The starting design is an 88-residue minibinder set against an NAD-dependent epimerase/dehydratase family protein from an unclassified Nostoc, possibly just one domain of it. All structures and outcomes here are model predictions, not experimental results.

Target sequence: DFCDGCARRRHRLFFTGSDKTALLPFYPYLKRMDDHRPAIVLEEGYAHWRGSYGYVENVAAAIALAVTDHRAKGQIYNVAELEGLSEAELAKTIGRIIAWSGEIIIVPKSHIPELSQLPFNFEQDWLLDSTRIREELNYAEPIDQDEAFRRTIDWERLNPPEASHTSDLLDYETEDAILALDVVV

Starting design: MKDIDYDNDVIIRASGRIWGSNYPNPKTLMIRANREGDKVRLRIEAEKDGEVQVKEVVIDNLEDYKDAFVFIFDDEDDFDDFEEFFKD

Modelled complex:
């Protein structure tokens, strides 16, 4: 057995690096919220980017349904949570659930220093259409979105990354500088 | 669905973003699932650096499903593959 990772993306990107979607989807938000940050800065392209996701217990339920329903024999189904949230929506949802009082602040890429910019193109969403499994097998998530978020939050809090792998994710000084500029203008 | 004495061979395409587990983040997972009596056999495939990494597990309790989504890849090649995904 083994797990997926790359030199910087798989093991280090899960716990280090600048690409939030490759590392720990909730941790950068959770850590900032637990640190009582008054705002979280998101680059505009990243903030609006939508990627499908699957909560692990719901994916398991979809598989269990598919292996027991004769209509599924020989079929290929997409499985994803019903809504593909943008990163800003993801962050706001986490904040709501844990009662964080700060704001998500979206800024243009030009307001972020070049060395802090993510090197990715976020103009293309990555969405899976799960209509077939829902219509053909009557699939519905047994764990609703809020509860899936609560369980994911609980899991990430019990399984935090090693501190040596997270310093690149928590550049509060740069974020404060961006926020000070944005407030003046 | 009492009469299920044949194995269902089904393929699930899932987002690589499987939350609530120690899951790396490849683009898309292909999960082949077969029923083997009271158990389910999963063959989970993730692409990395032009290669497919595979994890096979047999589970009899889907609540133990979370550990099935753990993969390890080389650092350098996975970073390049991740960037290519976002260019599309």
């Amino acid at each position: 057995d083994f797990c997926d990772g790359c030199a910087r993306r798989r093991h280090r990107l899960f716990f280090t690096g600048s690409d939030k979607t490759a590392l720990l989807p909730f941790y950068p938000y959770l850590k900032r919220m637990d640190d009582h940050r008054p705002a979280i800065v998101l680059e505009e392209g990243y903030a609006h980017w939508r990627g499908s996701y699957g909560y692990v217990e719901n994916v398991a339920a979809a598989i269990a349904l598919a292996v027991t329903d004769h209509r599924a024999k020989g079929q290929i189904y997409n499985v994803a949570e019903l809504e593909g949230l943008s990163e800003a929506e993801l962050a706001k949802t986490i904040g709501r659930i844990i009662a964080w009082s700060g704001e998500i602040i979206i800024v243009p890429k030009s307001h972020i220093p070049e060395l802090s910019q993510l090197p990715f193109n976020f103009e293309q969403d990555w969405l899976l259409d799960s209509t077939r499994i829902r219509e053909e097998l009557n699939y519905a998530e047994p764990i609703d979105q809020d509860e899936a978020f609560r369980r994911t939050i609980d899991w990430e809090r019990l399984n935090p990354p090693e501190a040596s792998h997270t310093s690149d994710l928590l550049d509060y000084e740069t974020e404060d500088a961006i926020l000070a500029l944005d407030v003046v203008v | 669905m009492k009469d299920i004495d044949y194995d269902n061979d089904v393929i699930i395409r899932a987002s690589g973003r499987i939350w609530g587990s120690n899951y790396p983040n490849p683009k898309t997972l292909m999960i082949r699932a077969n029923r083997e009596g009271d158990k389910v056999r999963l063959r989970i495939e993730a692409e990395k650096d032009g290669e497919v990494q595979v994890k096979e597990v047999v589970i009899d309790n889907l609540e133990d499903y979370k550990d099935a989504f753990v993969f390890i890849f080389d650092d350098e090649d996975d970073f390049d593959d991740f960037e290519e995904f976002f260019k599309d």

The binder's first strand pairs with the target's backbone from Gly74 to Val79. The following loop hydrogen-bonds to target Gly54 and Val56, while the binder's helix and other strands rest against the target helix bearing Ala60, Ile63 and Val67. Below, residues belong to the binder unless marked as the target's.

Q: First-strand Arg13 lies against target Ile76 and hydrogen-bonds to target Asn78. In the loops, Phe86 meets target Trp49, Phe120 and Phe122, while Tyr6 has no lasting contact. What do Tyr6Phe, Arg13Gln and Phe86Lys do?

A: They are predicted to destabilize the complex. Gln13 keeps the hydrogen bonds, but Lys86 leaves the aromatic patch and the binder shifts. Losing that nonpolar contact may contribute.

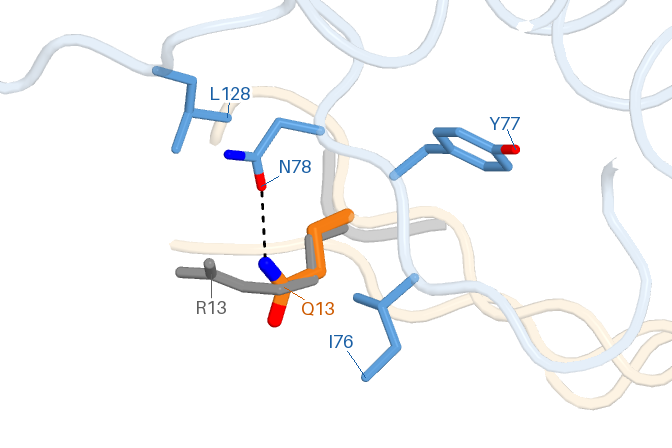
Arg13Gln near target Ile76, Tyr77 and Asn78, with the old side chain gray, the new one orange and target residues blue. Only one of the repeated predictions is pictured each time, with dashes for its possible hydrogen bonds; only those that persist from model to model count as bonds in the text.

Q: First-strand Asp7 grazes target Lys73, Arg13 bonds to target Asn78, and helix residue Phe71 has no steady partner. How do Asp7Ala, Arg13Leu and Phe71Ile fare?

A: The prediction is a less stable complex. Leu13 preserves the strand pairing but cannot hydrogen-bond through its side chain, and Ala7 loses touch with the target. Either polar loss could matter.

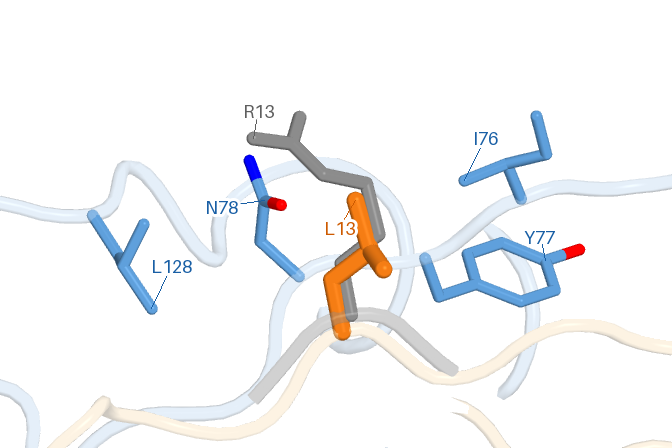
Arg13Leu beside target Ile76, Tyr77 and Asn78.

Q: In the loop, Ile18 touches target Val56, and Trp19 sits among target Pro25, Phe26, Tyr53, Leu90 and Phe149. Phe73, in the helix, makes no steady contact. What follows from Ile18Leu, Trp19Leu and Phe73Leu?

A: This variant is predicted to stabilize the complex and becomes the working design. Leu18 rests on target Gly54. Leu19 keeps the backbone bonds and most neighbors, giving up target Leu90 for Gly54, Tyr55 and Thr152. A smaller nonpolar side chain may settle better into this pocket, though no swap is isolated.

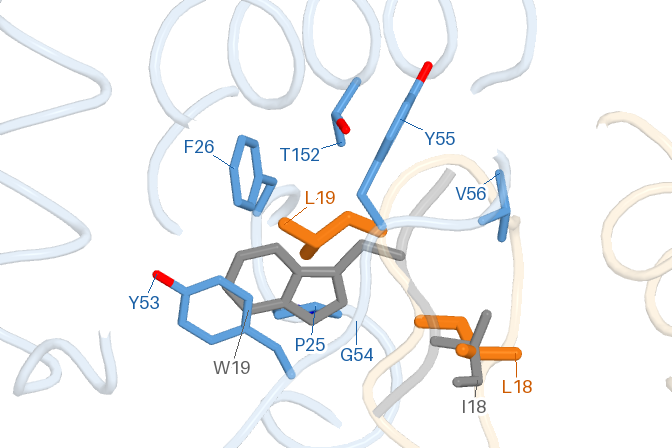
Trp19Leu and Ile18Leu among target Pro25, Phe26, Tyr53, Gly54 and Thr152.

Q: Loop residue Pro26 brushes target Leu23 and Trp126, and helix residue Lys66 leans on target Glu57. What about Pro26Val with Lys66Gln?

A: Predicted stability is about the same, so the working design stays. Val26 has no steady contact, Gln66 moves to target Ala60, and Leu18 picks up target Val56 and Val59. These small trades may cancel.

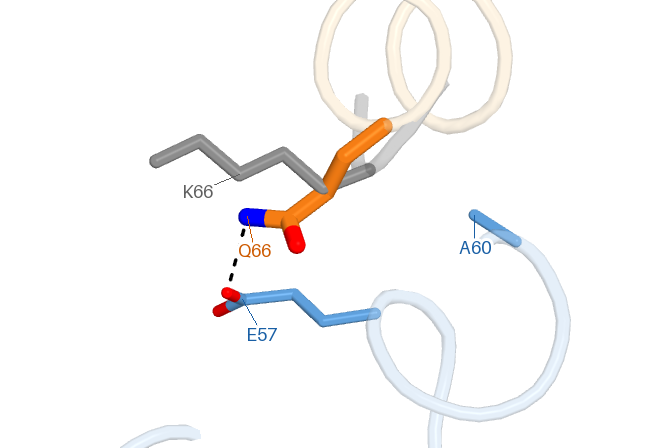
Lys66Gln with target Glu57 and Ala60.

Q: With Asp7 at the edge of target Lys73 and Lys66 against target Glu57, what comes of Asp7Glu and Lys66Glu?

A: The pair is predicted to destabilize the complex. Glu7 stays peripheral, while Glu66 turns to target Ala61 in a shifted pose. Repulsion from target Glu57 is a plausible cause.

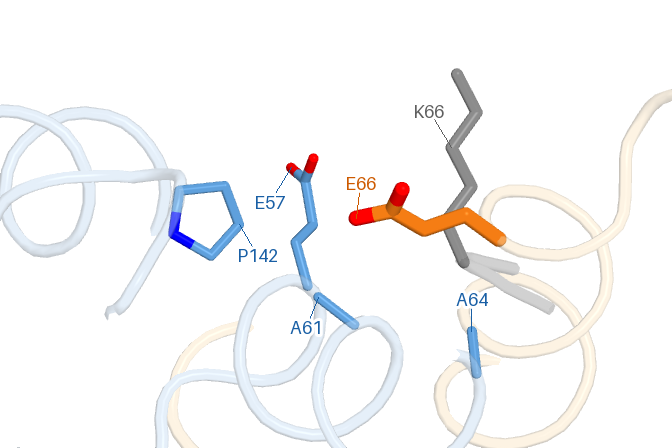
Lys66Glu near target Glu57, Ala61 and Ala64, with the old binder laid onto the new pose.

Q: Lys2, in the opening loop, has no steady contact, and Pro26 only skims target Leu23 and Trp126. What do Lys2Phe and Pro26Val bring?

A: A more stable complex is predicted, and both swaps enter the working design. Neither new residue holds onto the target, although the binder shifts and Leu18 gains target Val59. The contacts do not explain the gain.

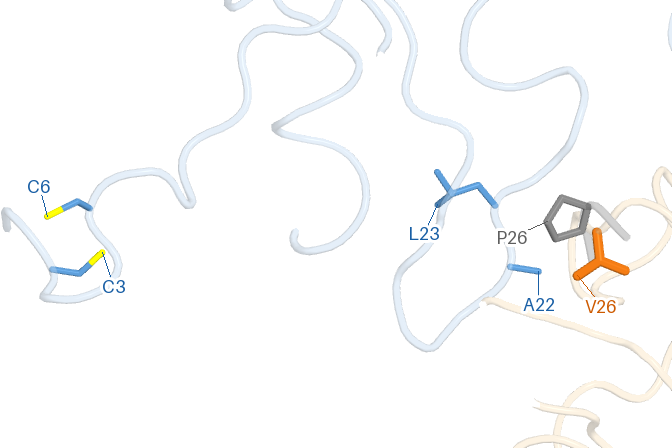
Pro26Val near target Ala22 and Leu23.

Q: Asp7 still grazes target Lys73, and third-strand Lys48 has no regular partner. How does the complex respond to Asp7Ser and Lys48Asp?

A: It is predicted to be destabilized. Ser7 remains marginal, Asp48 finds no partner, and Ser21 loses target Val56 as the binder moves. No direct contact accounts for the result.

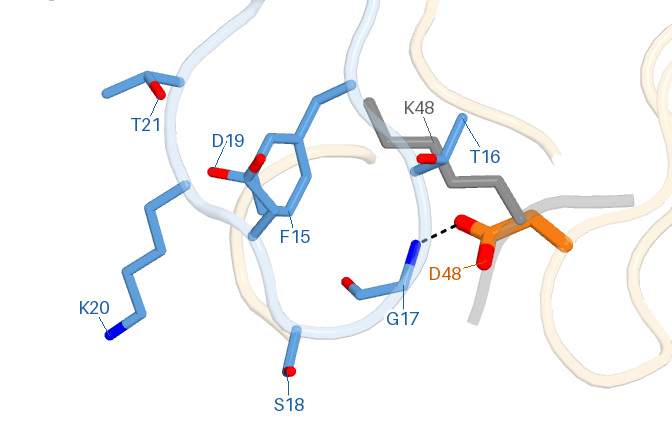
Lys48Asp near the target stretch from Phe15 to Thr21.

Q: Loop residue Gly20 lies lightly against target Tyr55, Val56, Thr152 and Trp155, and third-strand Val40 touches target Val67. What happens with Gly20Leu and Val40Tyr?

A: Together they are predicted to destabilize the complex. Leu20 presses on those same neighbors and Tyr40 keeps target Val67, but Val10, Ser21 and Asn22 lose contacts. The added bulk may push the binder out of its fit.

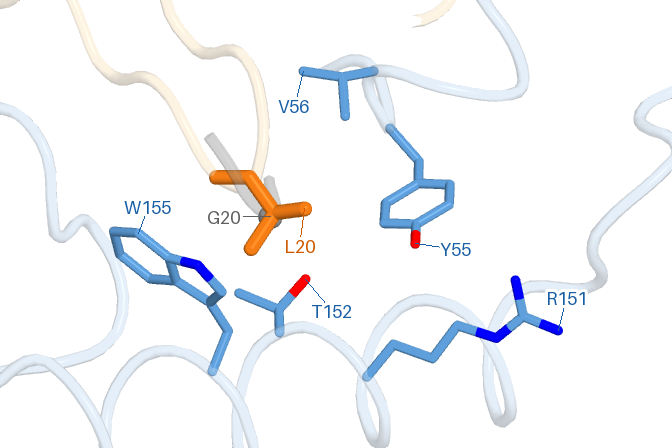
Gly20Leu among target Tyr55, Val56, Thr152 and Trp155.

Q: In the first strand, Asp9 pairs with target Gly74, and Arg13 pairs with target Tyr77 and Val79 while touching Asn78. What do Asp9Asn and Arg13Tyr change?

A: Little changes in predicted stability, and neither is kept. The backbone bonds survive, and Tyr13 lies on target Ile76. Pairing through the backbone probably leaves some freedom in the side chains.

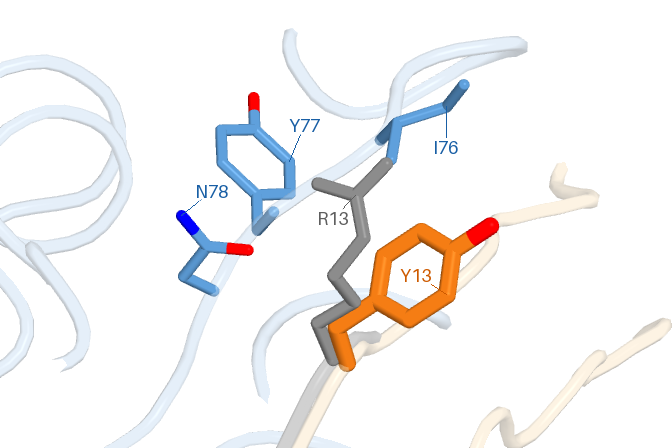
Arg13Tyr beside target Ile76, Tyr77 and Asn78.

Q: Loop residue Arg17 forms a salt bridge with target Glu87, bonds to target Gly51 and Gly54, and touches target Tyr53. Asp9 pairs with target Gly74, and second-strand Arg35 skims target Val67 and Thr68. What of Asp9Ser, Arg17Lys and Arg35Gln?

A: The complex is predicted to be about as stable as before, and the working design stands. Ser9 and Gln35 behave like their predecessors. Lys17 loses the bond to target Gly51 but retains the rest, suggesting that another positive side chain can serve here.

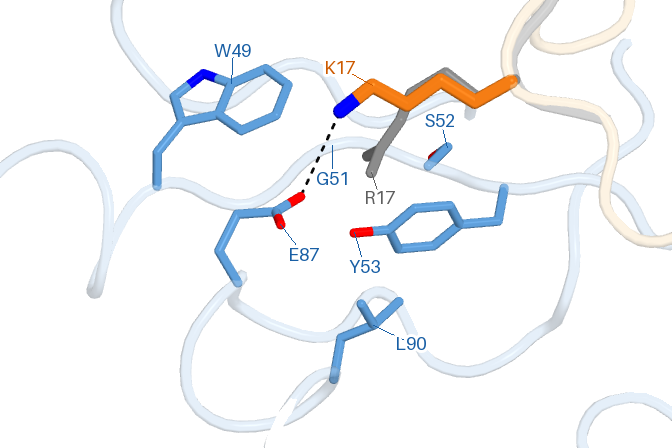
Arg17Lys with target Gly51, Tyr53 and Glu87.

Q: Asp7 borders target Lys73, and Arg13 sits in the paired strand against target Asn78. Where do Asp7Leu and Arg13Lys lead?

A: They are predicted to destabilize the complex severely. No reliable pose emerges, so there are no new contacts to interpret. Every Asp7 replacement so far belongs to a poorer variant, which casts suspicion on that position, but each came with other swaps.

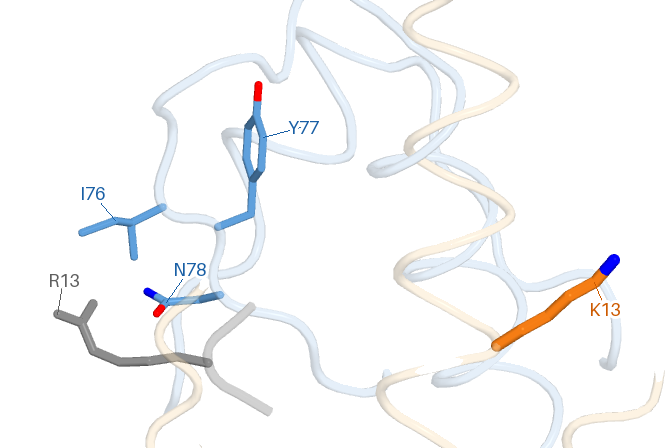
Arg13Lys near target Ile76, Tyr77 and Asn78, with the variant laid onto the earlier design's pose.

Q: First-strand Ile11 pairs with target Gln75 and Tyr77 and touches target Ile76, while loop residue Glu76 has no steady contact. How do Ile11Gln and Glu76Gln compare?

A: Predicted stability holds roughly level, and the swaps are set aside. Gln11 reproduces the old contacts and Gln76 adds none. The backbone again appears to do much of the work.

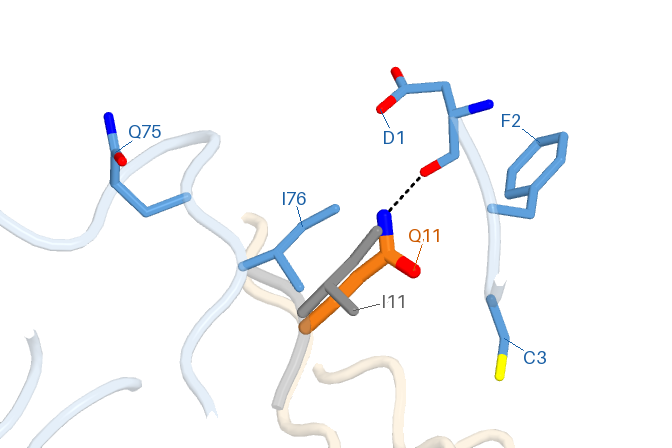
Ile11Gln beside target Gln75 and Ile76.

Q: Arg17 bridges to target Glu87, Leu18 touches target Val59, and Lys48 has no steady partner. What results from Arg17Glu, Leu18Ile and Lys48Arg?

A: Strong destabilization of the complex is predicted. Glu17 loses the salt bridge and the bonds to target Gly51 and Gly54. Ile18 makes only glancing contact, and Arg48 reaches target Phe15. Since lysine was tolerated at 17, placing a negative charge near target Glu87 is the likeliest cause.

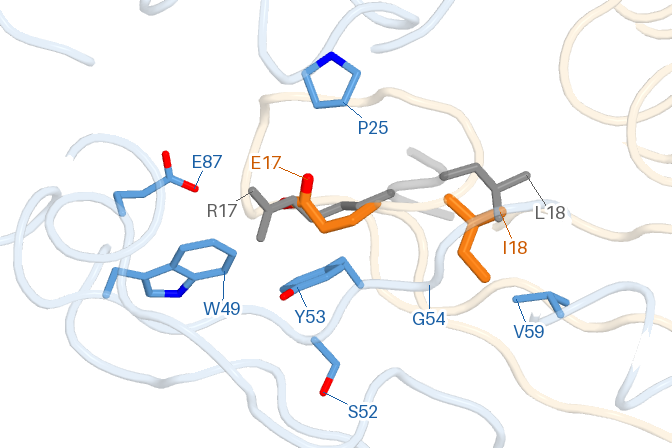
Arg17Glu and Leu18Ile among target Tyr53, Gly54, Val59 and Glu87.

Q: First-strand Ala14 brushes target Val59, Val79 and Leu128, second-strand Ile31 meets target Ile63, and Leu73 has no lasting contact. What do Ala14Ile, Ile31Tyr and Leu73Phe do?

A: This set is predicted to destabilize the complex greatly. Ile14 presses on target Val59 and Val79, Tyr31 stays on target Ile63, and Phe73 reaches target Val56. Meanwhile Ser15 loses target Tyr53 and Lys27 loses target Trp126. The larger side chains may overfill the interface.

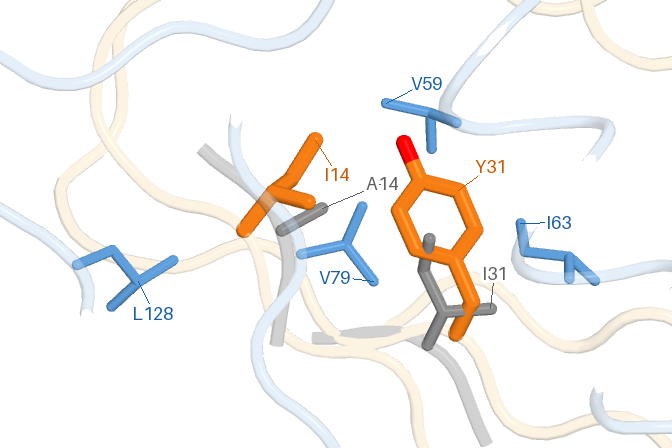
Ala14Ile and Ile31Tyr against target Val59, Ile63 and Val79.

Q: First-strand Ser15 hydrogen-bonds to the backbone of target Ser52 and touches target Tyr53. Tyr65, in the helix, rests on target Ala64. What is the effect of Ser15Pro and Tyr65Leu?

A: They are predicted to stabilize the complex, and the working design takes both. Pro15 gives up the hydrogen bond but nestles among target Ser52, Tyr53, Gly54, Ala80 and Leu128. Leu65 spans target Ala60, Ile63 and Ala64, and Tyr6, Asn8 and Asp9 gain bonds to target Lys73 or Gly74. Closer nonpolar fit at either site could explain the improvement.

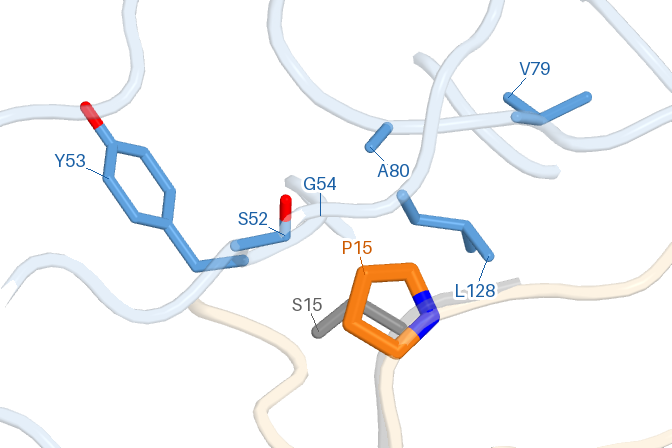
Ser15Pro among target Ser52, Tyr53, Gly54, Ala80 and Leu128.

Q: Ala14 still skims target Val59, Val79 and Leu128. Arg35 now rests on target Val67, and Lys66 forms a salt bridge with target Glu57. How do Ala14Ile, Arg35Gln and Lys66Gln fare?

A: The model predicts a destabilized complex. Ile14 contacts target Val59 and Val79, Gln35 lets go, and Gln66 loses the salt bridge. Both glutamines appeared earlier in neutral variants, so crowding at 14 is a suspect, although they now replace firmer contacts.

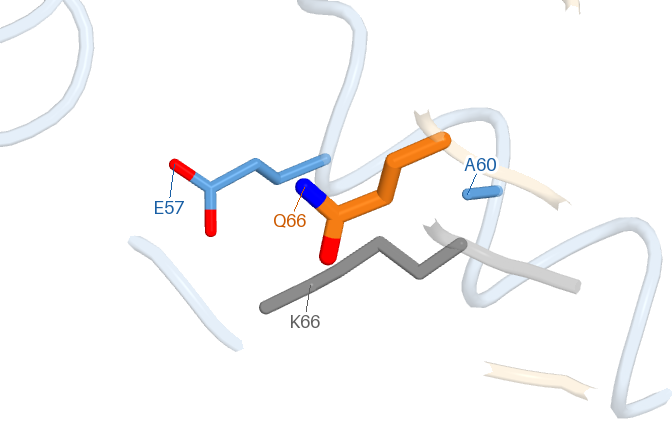
Lys66Gln next to target Glu57 and Ala60.

Q: Ala14 has only those light contacts, and loop residue Phe82 no longer has a steady one. What about Ala14Gly and Phe82Ile?

A: Predicted stability is essentially unchanged, so the working design remains. Gly14 still grazes target Val79 and Leu128, and Ile82 makes no steady contact. This fits the idea that position 14 needs to be small.

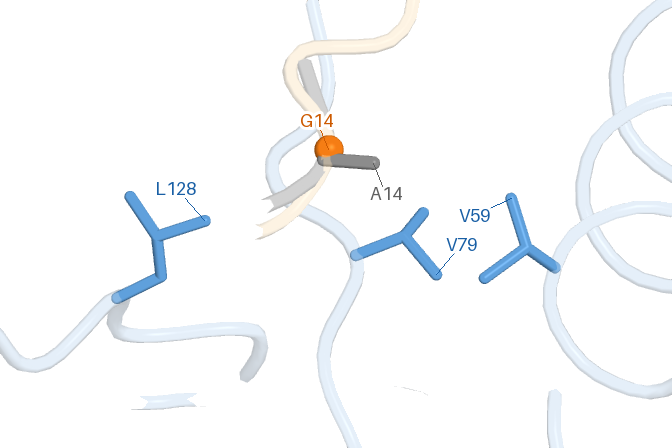
Ala14Gly near target Val59, Val79 and Leu128.

Q: Val40 touches target Val67, Leu65 spans target Ala60, Ile63 and Ala64, and loop residue Asp78 has no steady partner. What comes of Val40Asn, Leu65Val and Asp78Leu?

A: These swaps are predicted to destabilize the complex and are dropped. Polar Asn40 hardly reaches target Val67, the shorter Val65 loses target Ala60, and Leu78 adds no contact. Thinner nonpolar coverage of the target helix is a likely reason.

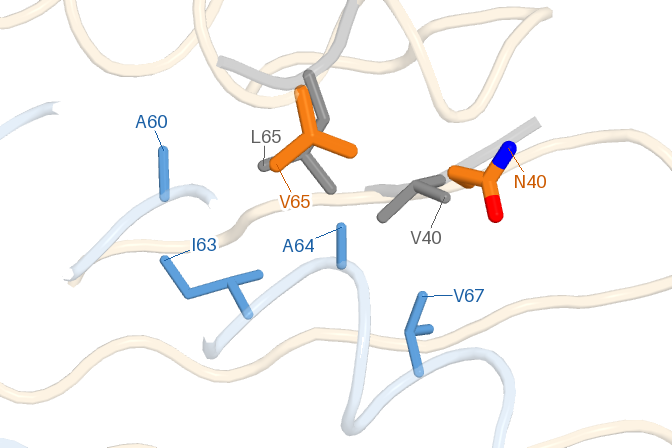
Leu65Val and Val40Asn facing target Ala60, Ile63, Ala64 and Val67.

The best design carries Lys2Phe, Ser15Pro, Ile18Leu, Trp19Leu, Pro26Val, Tyr65Leu and Phe73Leu. It is predicted, with a confidently modelled interface, to form a far more stable complex than the start.

Final design: MFDIDYDNDVIIRAPGRLLGSNYPNVKTLMIRANREGDKVRLRIEAEKDGEVQVKEVVIDNLEDLKDAFVFILDDEDDFDDFEEFFKD

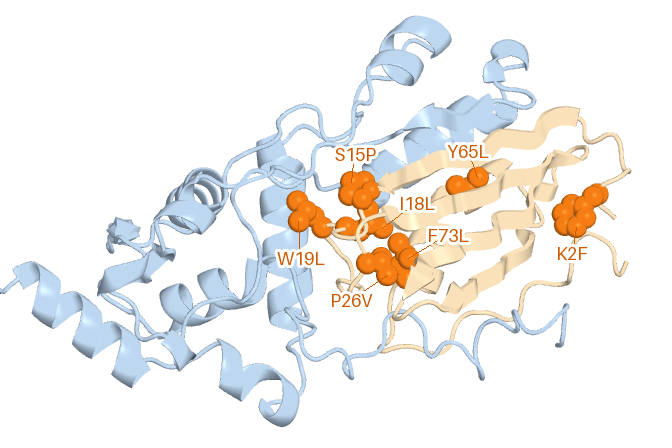
The whole final complex, with the target pale blue, the binder pale orange and side chains that differ from the start as orange spheres.

The predictions favor a binder whose strand pairs with target Gly74 to Val79 through positions 9, 11 and 13, which accept some side-chain changes. They favor a small residue at 14, proline at 15, a positive charge at 17 facing target Glu87, leucine at 19 in the pocket around target Phe26 and Phe149, and glycine at 20. Against the target helix they favor nonpolar Ile31, Val40, Leu65 and Phe69, with Lys66 beside target Glu57.

They disfavor negative charge at 17 or 66, added bulk at 14, 20, 31 or 40, shorter or more polar side chains at 65 or 40, and replacement of Asp7. Because every variant combines swaps, each of these preferences is an inference.